User: The target is a rubrerythrin diiron-binding domain-containing protein from Desulfobacterales.

Target sequence: MELKADQEKIIKQLITQEEMLSKLYGHFSEQFPEYSKFWNQLSKEEHRHARLIQKLFDAANRGKIFFDEGKITTYTLNAFISRLEQILHKAMKNEYDIKTALGCAMDYENSLIEKNIFTHFDSSSDNVKRTLNILHSETITHRESIRKVQQTIAGNG

Starting binder: SNEDEKTLKSILPKFDIKSIKQLIKIYEEVKKEGLSEDDLYKKALNKAAEENADFSILRIIFIDDLKMFAKFLPLARKKIKENQ

Predicted starting complex, target first:
């Protein structure tokens, strides 16, 4: 069965969110030179995630992947993207301090884990299964690396 | 509206009863500070996300839509009552 319109929109919204996070983290790498390696690594990984999700989307359009969005809605992702647009606008004016920047990053990484988004894809293809495992495990790693930097800042305060 | 209620009912099941109790407890503690309604909701959302990462979804969705958070709270309380 091919993707429904809402399912297709949800996957496209995920790709958009990952690219916007990549752009945001790229900006933070410039704004916070003490943490630039941390932010730049996250930026590169979010860009890679967007490309991986694009591959999943292409496979789903060819009927090779089943996707059940479960409790994920276009409303939730529209809210995430709209909020991220506001965050990007303010970030480009350097309006955020490091603690707020980390909080925003943590929110978006937590939202992906809490939705278990990548477990809603299913395929018999080993390549697709490996891609899904990478996306899931790297999202967890991002959350942990953000938390570690947050703890470092709190310990120095 | 009916669309608001459908949206909120799609979000609520993401949280188990312990999490909903924690959210309500946080809200009631912040309410004691006597803040304006908007400042109360903002602080409650921020404190919730800081104490339990699962609430990051609520902060993202509701921090710029405090009226929706205000509508969410009665539904959250009802979920607690239904599980007693």

All structures and binding changes here come from a model's predictions, not from measurements.

What happens with arginine in place of the binder's Ser56, tyrosine in place of Ile63 and leucine in place of Met68?

Reply: The modelled interface deteriorates sharply. Ser56 originally hydrogen-bonds to target Asp107, Ile63 rests against target Arg83, and Met68 grazes target Tyr75. Larger side chains at 56 and 63 may crowd the site, but the candidate cannot be placed reliably.

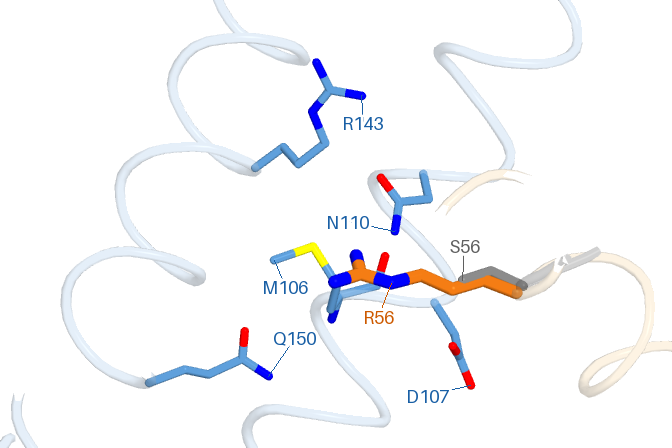
Arginine (orange) in place of Ser56 (gray), overlaid on the earlier pose near target Asp107 and Asn110 (blue). Here and below, any dashes link polar atoms that lie close in one sampled model; the description keeps to bonds found in a majority of the models.

User: What about glutamate in place of Thr7, asparagine in place of Asp54, glycine in place of Ile57 and histidine in place of Arg59?

Reply: This is a far poorer predicted binder, with no dependable pose. Losing Arg59's salt bridge to target Asp107 and Ile57's packing against target Ser111 and Glu114 could outweigh any relief of repulsion between Asp54 and that glutamate.

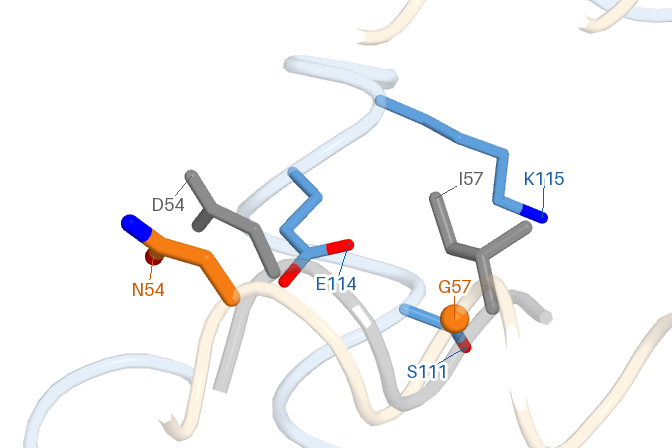
Glycine in place of Ile57 and asparagine in place of Asp54, overlaid near target Ser111 and Glu114.

User: And tryptophan in place of Thr7, tyrosine in place of Ala49, aspartate in place of Ala53 and glutamate in place of Ile60?

Reply: They are predicted to impair binding severely. Ile60 nestles against target Phe80, Asp107 and Tyr108, where glutamate would plausibly bury a charge beside another acid. The new geometry is uncertain, and the other mutations may contribute.

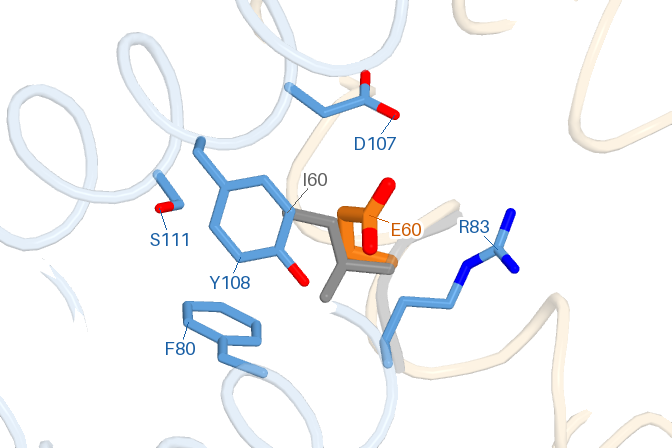
Glutamate in place of Ile60, overlaid near target Phe80, Asp107 and Tyr108.

User: How about phenylalanine in place of Asp54, leucine in place of Ile60 and methionine in place of Ile61?

Reply: The combination is predicted to be strongly deleterious. Both isoleucines contact target Phe80, so shape may matter as well as hydrophobicity, though no trustworthy pose confirms this.

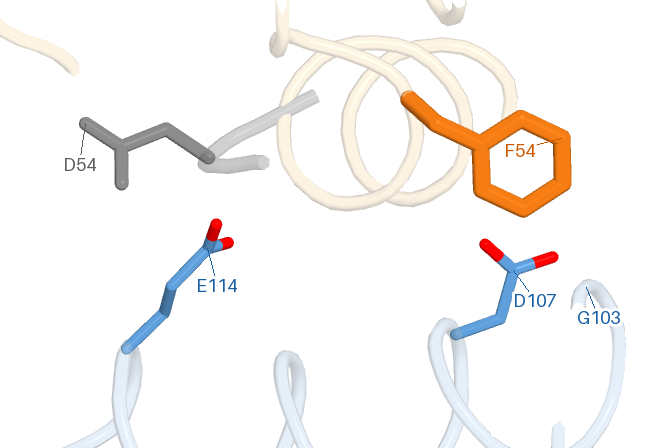
Phenylalanine in place of Asp54, overlaid near target Asp107 and Glu114.

User: Arginine in place of Pro13 and glutamate in place of Asp64?

Reply: The modelled interface deteriorates, and the binder's placement becomes doubtful. Pro13 lies against target Lys71, which might repel arginine. Glutamate keeps Asp64's charge, but its extra length may disturb the salt bridge to target Arg83.

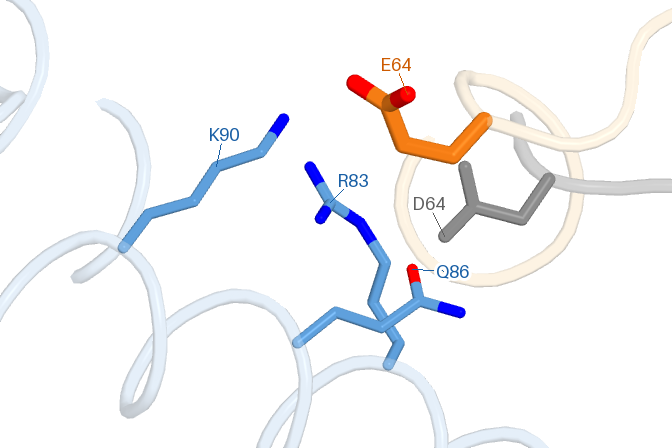
Glutamate in place of Asp64, near target Arg83 and Lys90.

User: What of tyrosine in place of both Pro13 and Ile57, alanine in place of Arg59 and proline in place of Ile63?

Reply: The candidate is a much poorer predicted binder, without a clear docking position. Alanine cannot keep Arg59's salt bridge to target Asp107, and proline may distort the binder's fourth helix beside target Arg83.

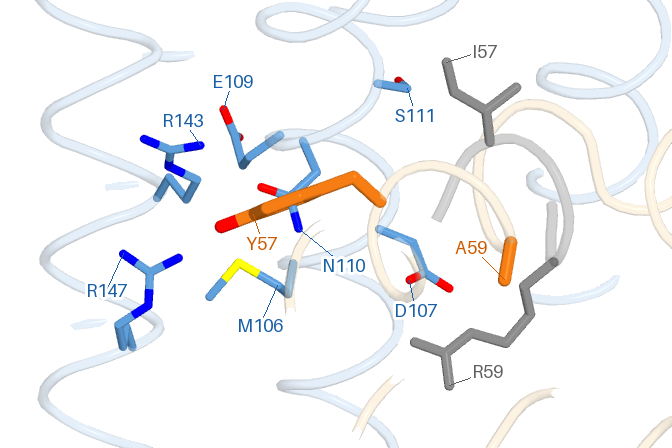
Tyrosine in place of Ile57 and alanine in place of Arg59, overlaid near target Asp107 and Ser111.

User: And glutamine in place of Lys6 with leucine in place of Lys14?

Reply: The pair is predicted to improve binding, and this becomes the working design. Gln6 packs against target Tyr75, whereas Lys6 had no steady partner. Leu14 settles against target Lys71, which Lys14 only brushed, perhaps because like charges repel. Elsewhere, binder Ser10 gains hydrogen bonds to target Thr76, and binder Phe15 meets target Leu112.

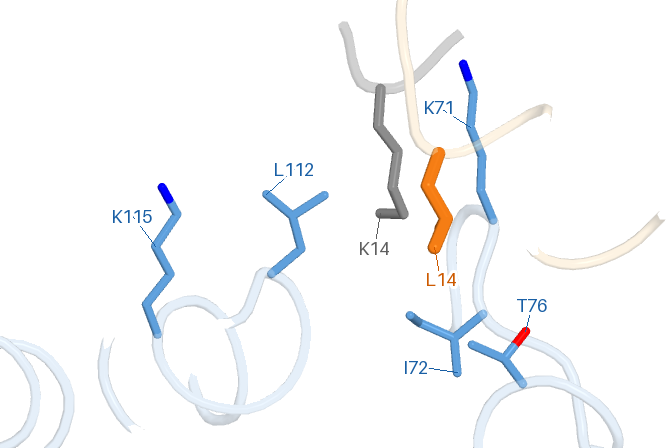
Leucine in place of Lys14, near target Lys71 and Lys115.

User: Glycine in place of Pro13?

Reply: The modelled interface improves, so glycine is kept. Position 13 loses a backbone hydrogen bond to target Lys71, while binder Ser10 switches its hydrogen bonding from target Thr76 to Thr73. Glycine's flexibility may let the first helix settle differently.

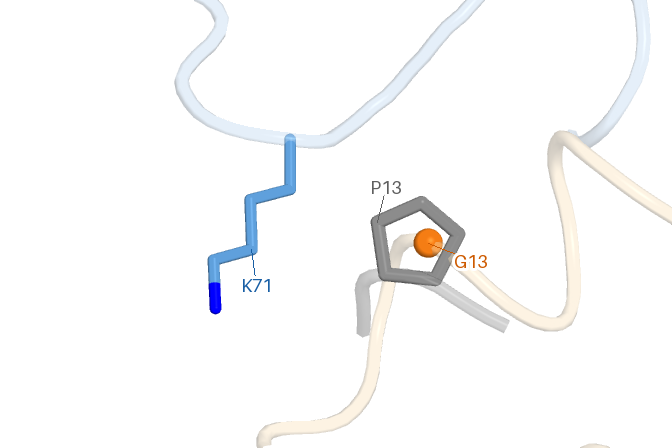
Glycine in place of Pro13, near target Lys71.

User: What about alanine in place of Ser10 and histidine in place of Arg59?

Reply: Together they are predicted to impair binding greatly. Alanine lacks the hydroxyl that bonded to target Thr73, and histidine reduces the salt bridge with target Asp107 to a hydrogen bond. Binder Ile61 also loses its packing against target Ala79. Either mutation could be responsible.

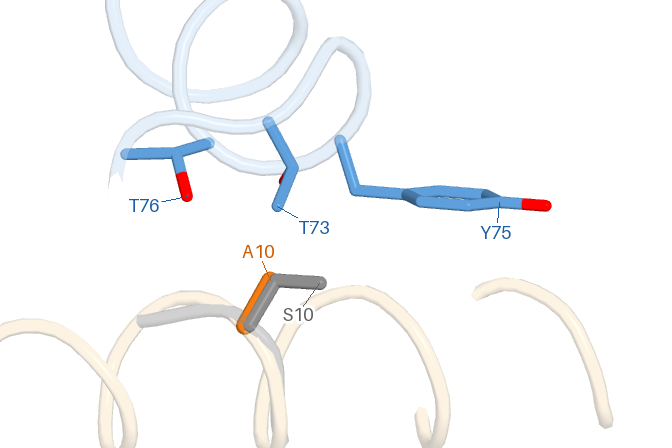
Alanine in place of Ser10, near target Thr73, Tyr75 and Thr76.

User: Valine in place of Ala53, asparagine in place of Asp54, alanine in place of Ser56 and glutamine in place of Arg59?

Reply: The modelled interface deteriorates badly, leaving no reliable arrangement. In the working design, Asp54 pairs with target Lys115 and Arg59 with target Asp107, and neutral amides cannot form those salt bridges. The fit of positions 53 and 56 against target Asn110 may also suffer.

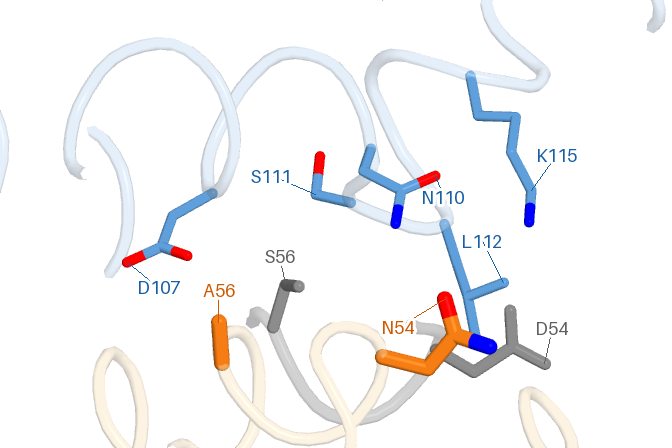
Alanine in place of Ser56 and asparagine in place of Asp54, near target Asp107, Asn110 and Lys115.

User: And glutamate in place of Asp16?

Reply: It is predicted to be roughly neutral and is not kept. This loop position goes from having no steady contact to skimming target Lys71, apparently too lightly to matter.

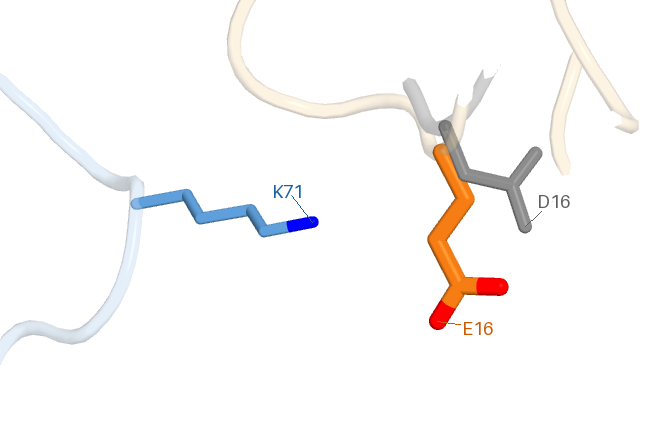
Glutamate in place of Asp16, near target Lys71.

User: How about isoleucine in place of both Leu14 and Arg59, asparagine in place of Ile57 and phenylalanine in place of Asp64?

Reply: That gives a far poorer predicted binder of uncertain orientation. It removes the charges pairing with target Asp107, Arg83 and Lys90, and polar asparagine seems ill suited to Ile57's spot against target Phe80 and Ile113.

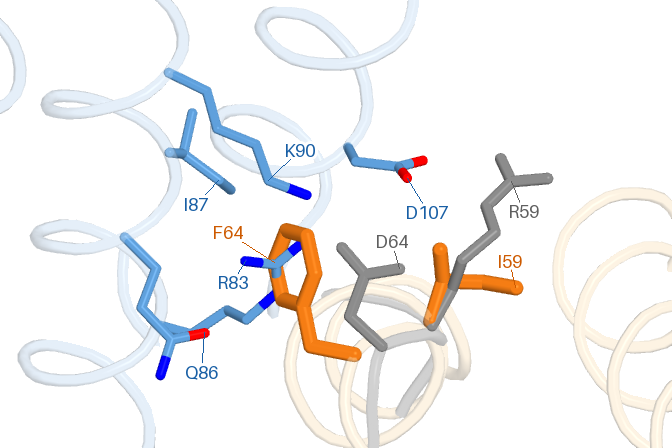
Phenylalanine in place of Asp64 and isoleucine in place of Arg59, overlaid near target Arg83, Lys90 and Asp107.

User: Phenylalanine in place of both Thr7 and Ile57, tryptophan in place of Asp54 and tyrosine in place of Asp64?

Reply: These are predicted to be highly deleterious. No credible pose emerges, but the rings may be too bulky, and they cannot replace the aspartates' salt bridges to target Lys115, Arg83 and Lys90.

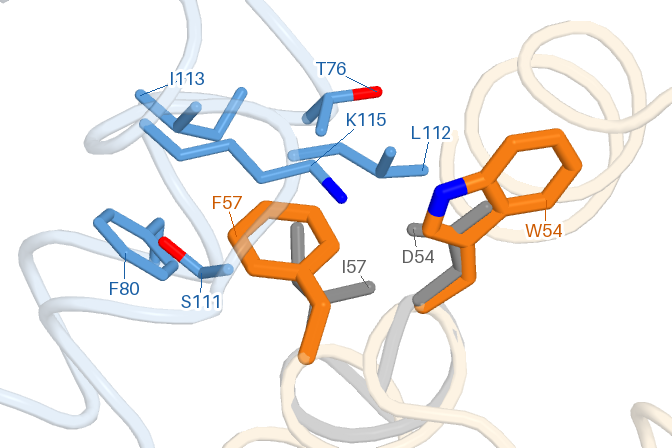
Phenylalanine in place of Ile57 and tryptophan in place of Asp54, overlaid near target Phe80 and Lys115.

User: What of isoleucine in place of Glu3, leucine in place of Phe15 and arginine in place of Lys47?

Reply: This is a better predicted binder, and all three carry forward. Positions 3 and 47 have no steady target contact before or after, and Leu15 touches target Leu112 less than phenylalanine did. Binder Thr7 gains packing against target Tyr75, but the contacts do not clearly explain the result.

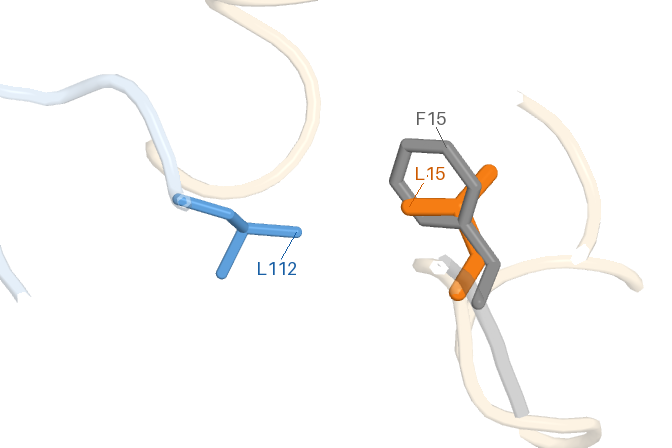
Leucine in place of Phe15, near target Leu112.

User: Leucine in place of Ile3, glutamine in place of Asp54, lysine in place of Ile61 and tyrosine in place of Asp65?

Reply: The set is predicted to impair binding heavily, with the new contacts unresolved. Ile61 sits against target Ala79 and makes a backbone hydrogen bond with target Arg83, so lysine might bring an unwelcome positive charge beside that arginine.

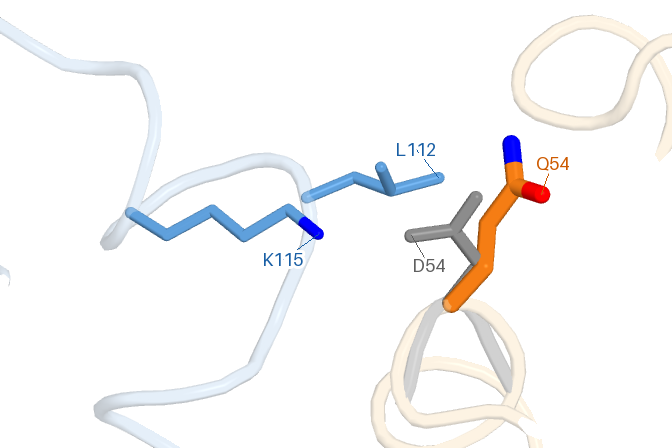
Glutamine in place of Asp54, overlaid near target Leu112 and Lys115.

User: And threonine in place of Ile11, glutamine in place of Ala53 and tryptophan in place of Ser56?

Reply: The modelled interface deteriorates steeply. Ala53 and Ser56 fit against target Asn110, while Ile11 only grazes target Thr76. There may be little room at 53 and 56, although the pose is too uncertain to tell.

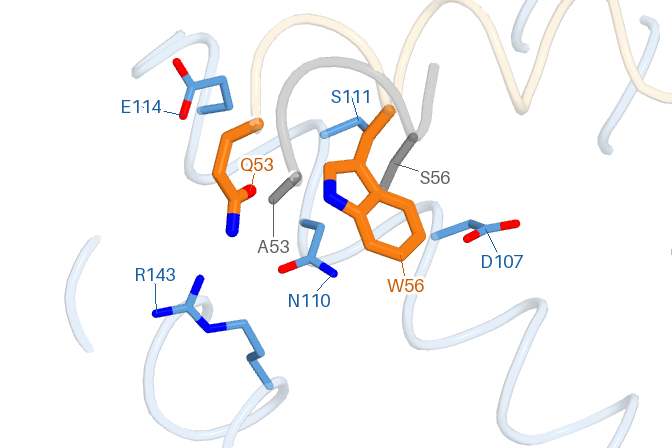
Tryptophan in place of Ser56 and glutamine in place of Ala53, near target Asp107 and Asn110.

User: Valine in place of both Thr7 and Ile61, glycine in place of Ala53 and proline in place of Ile57?

Reply: The group is predicted to be beneficial and joins the working design. Pro57 retains contact with target Phe80, and Val61 packs against both that ring and target Ala79. Binder Ser56 gains a hydrogen bond to target Asn110, and binder Arg59 adds packing against target Asp107. Positions 7 and 53 make lighter contact, and binder Asp54 loses its hold on target Leu112 and Lys115. Smaller side chains may seat the fourth helix more snugly.

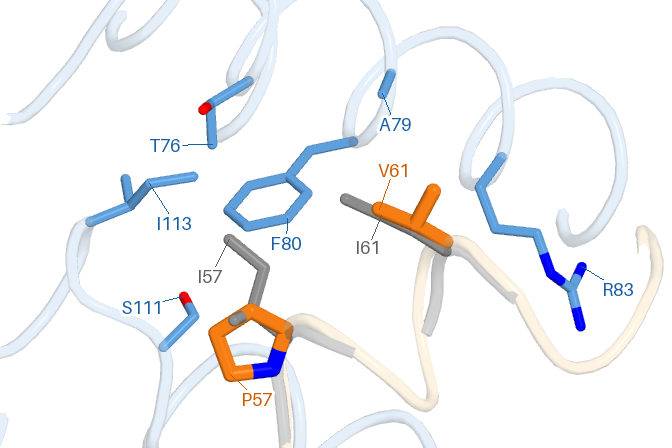
Proline in place of Ile57 and valine in place of Ile61, near target Ala79 and Phe80.

User: What about isoleucine in place of Leu14, alanine in place of Gly53 and proline in place of Ser56?

Reply: The result is a much poorer predicted binder. Proline touches target Asp107 and Asn110 but lacks serine's hydrogen bonds to them, a plausible cost. Position 14 also shifts from target Lys71 to Thr76 and Leu112, Ala53 makes only glancing contact, and binder Arg59 loses its packing against target Asp107.

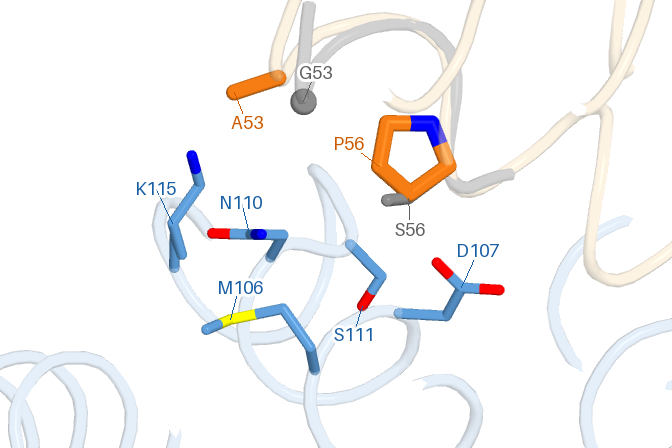
Proline in place of Ser56 and alanine in place of Gly53, near target Asp107 and Asn110.

User: Which design is best overall, and what does this target want?

Reply: The working design, a far better predicted binder than the start, carries Ile3, Gln6, Val7, Gly13, Leu14, Leu15, Arg47, Gly53, Pro57 and Val61.

Its sequence: SNIDEQVLKSILGLLDIKSIKQLIKIYEEVKKEGLSEDDLYKKALNRAAEENGDFSPLRIVFIDDLKMFAKFLPLARKKIKENQ

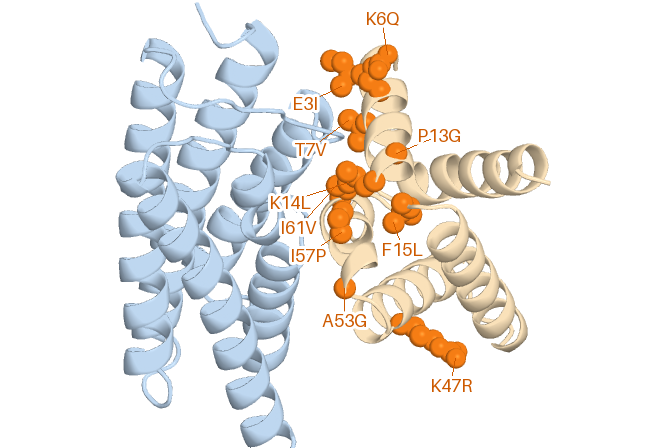
The final complex, with the target pale blue, the binder pale orange and mutated side chains as orange spheres.

The predictions favor compact hydrophobic residues at binder positions 57, 60 and 61 around target Phe80, flanked by complementary charges: Arg59 for target Asp107, and Asp64 for target Arg83 and Lys90. They also favor small hydrogen-bonding side chains, with Ser56 facing target Asp107 and Asn110, and Ser10 facing target Thr73. On the binder's first helix, the preferred pattern is uncharged Gln6 against target Tyr75, Leu14 against target Lys71, and glycine at 13.

They argue against bulk at 53, 56 and 57, charge at 60 or 61, and losing the salt bridges at 59 and 64. Apart from Gly13, these preferences are inferred from mutations made in groups, so each position's share remains uncertain.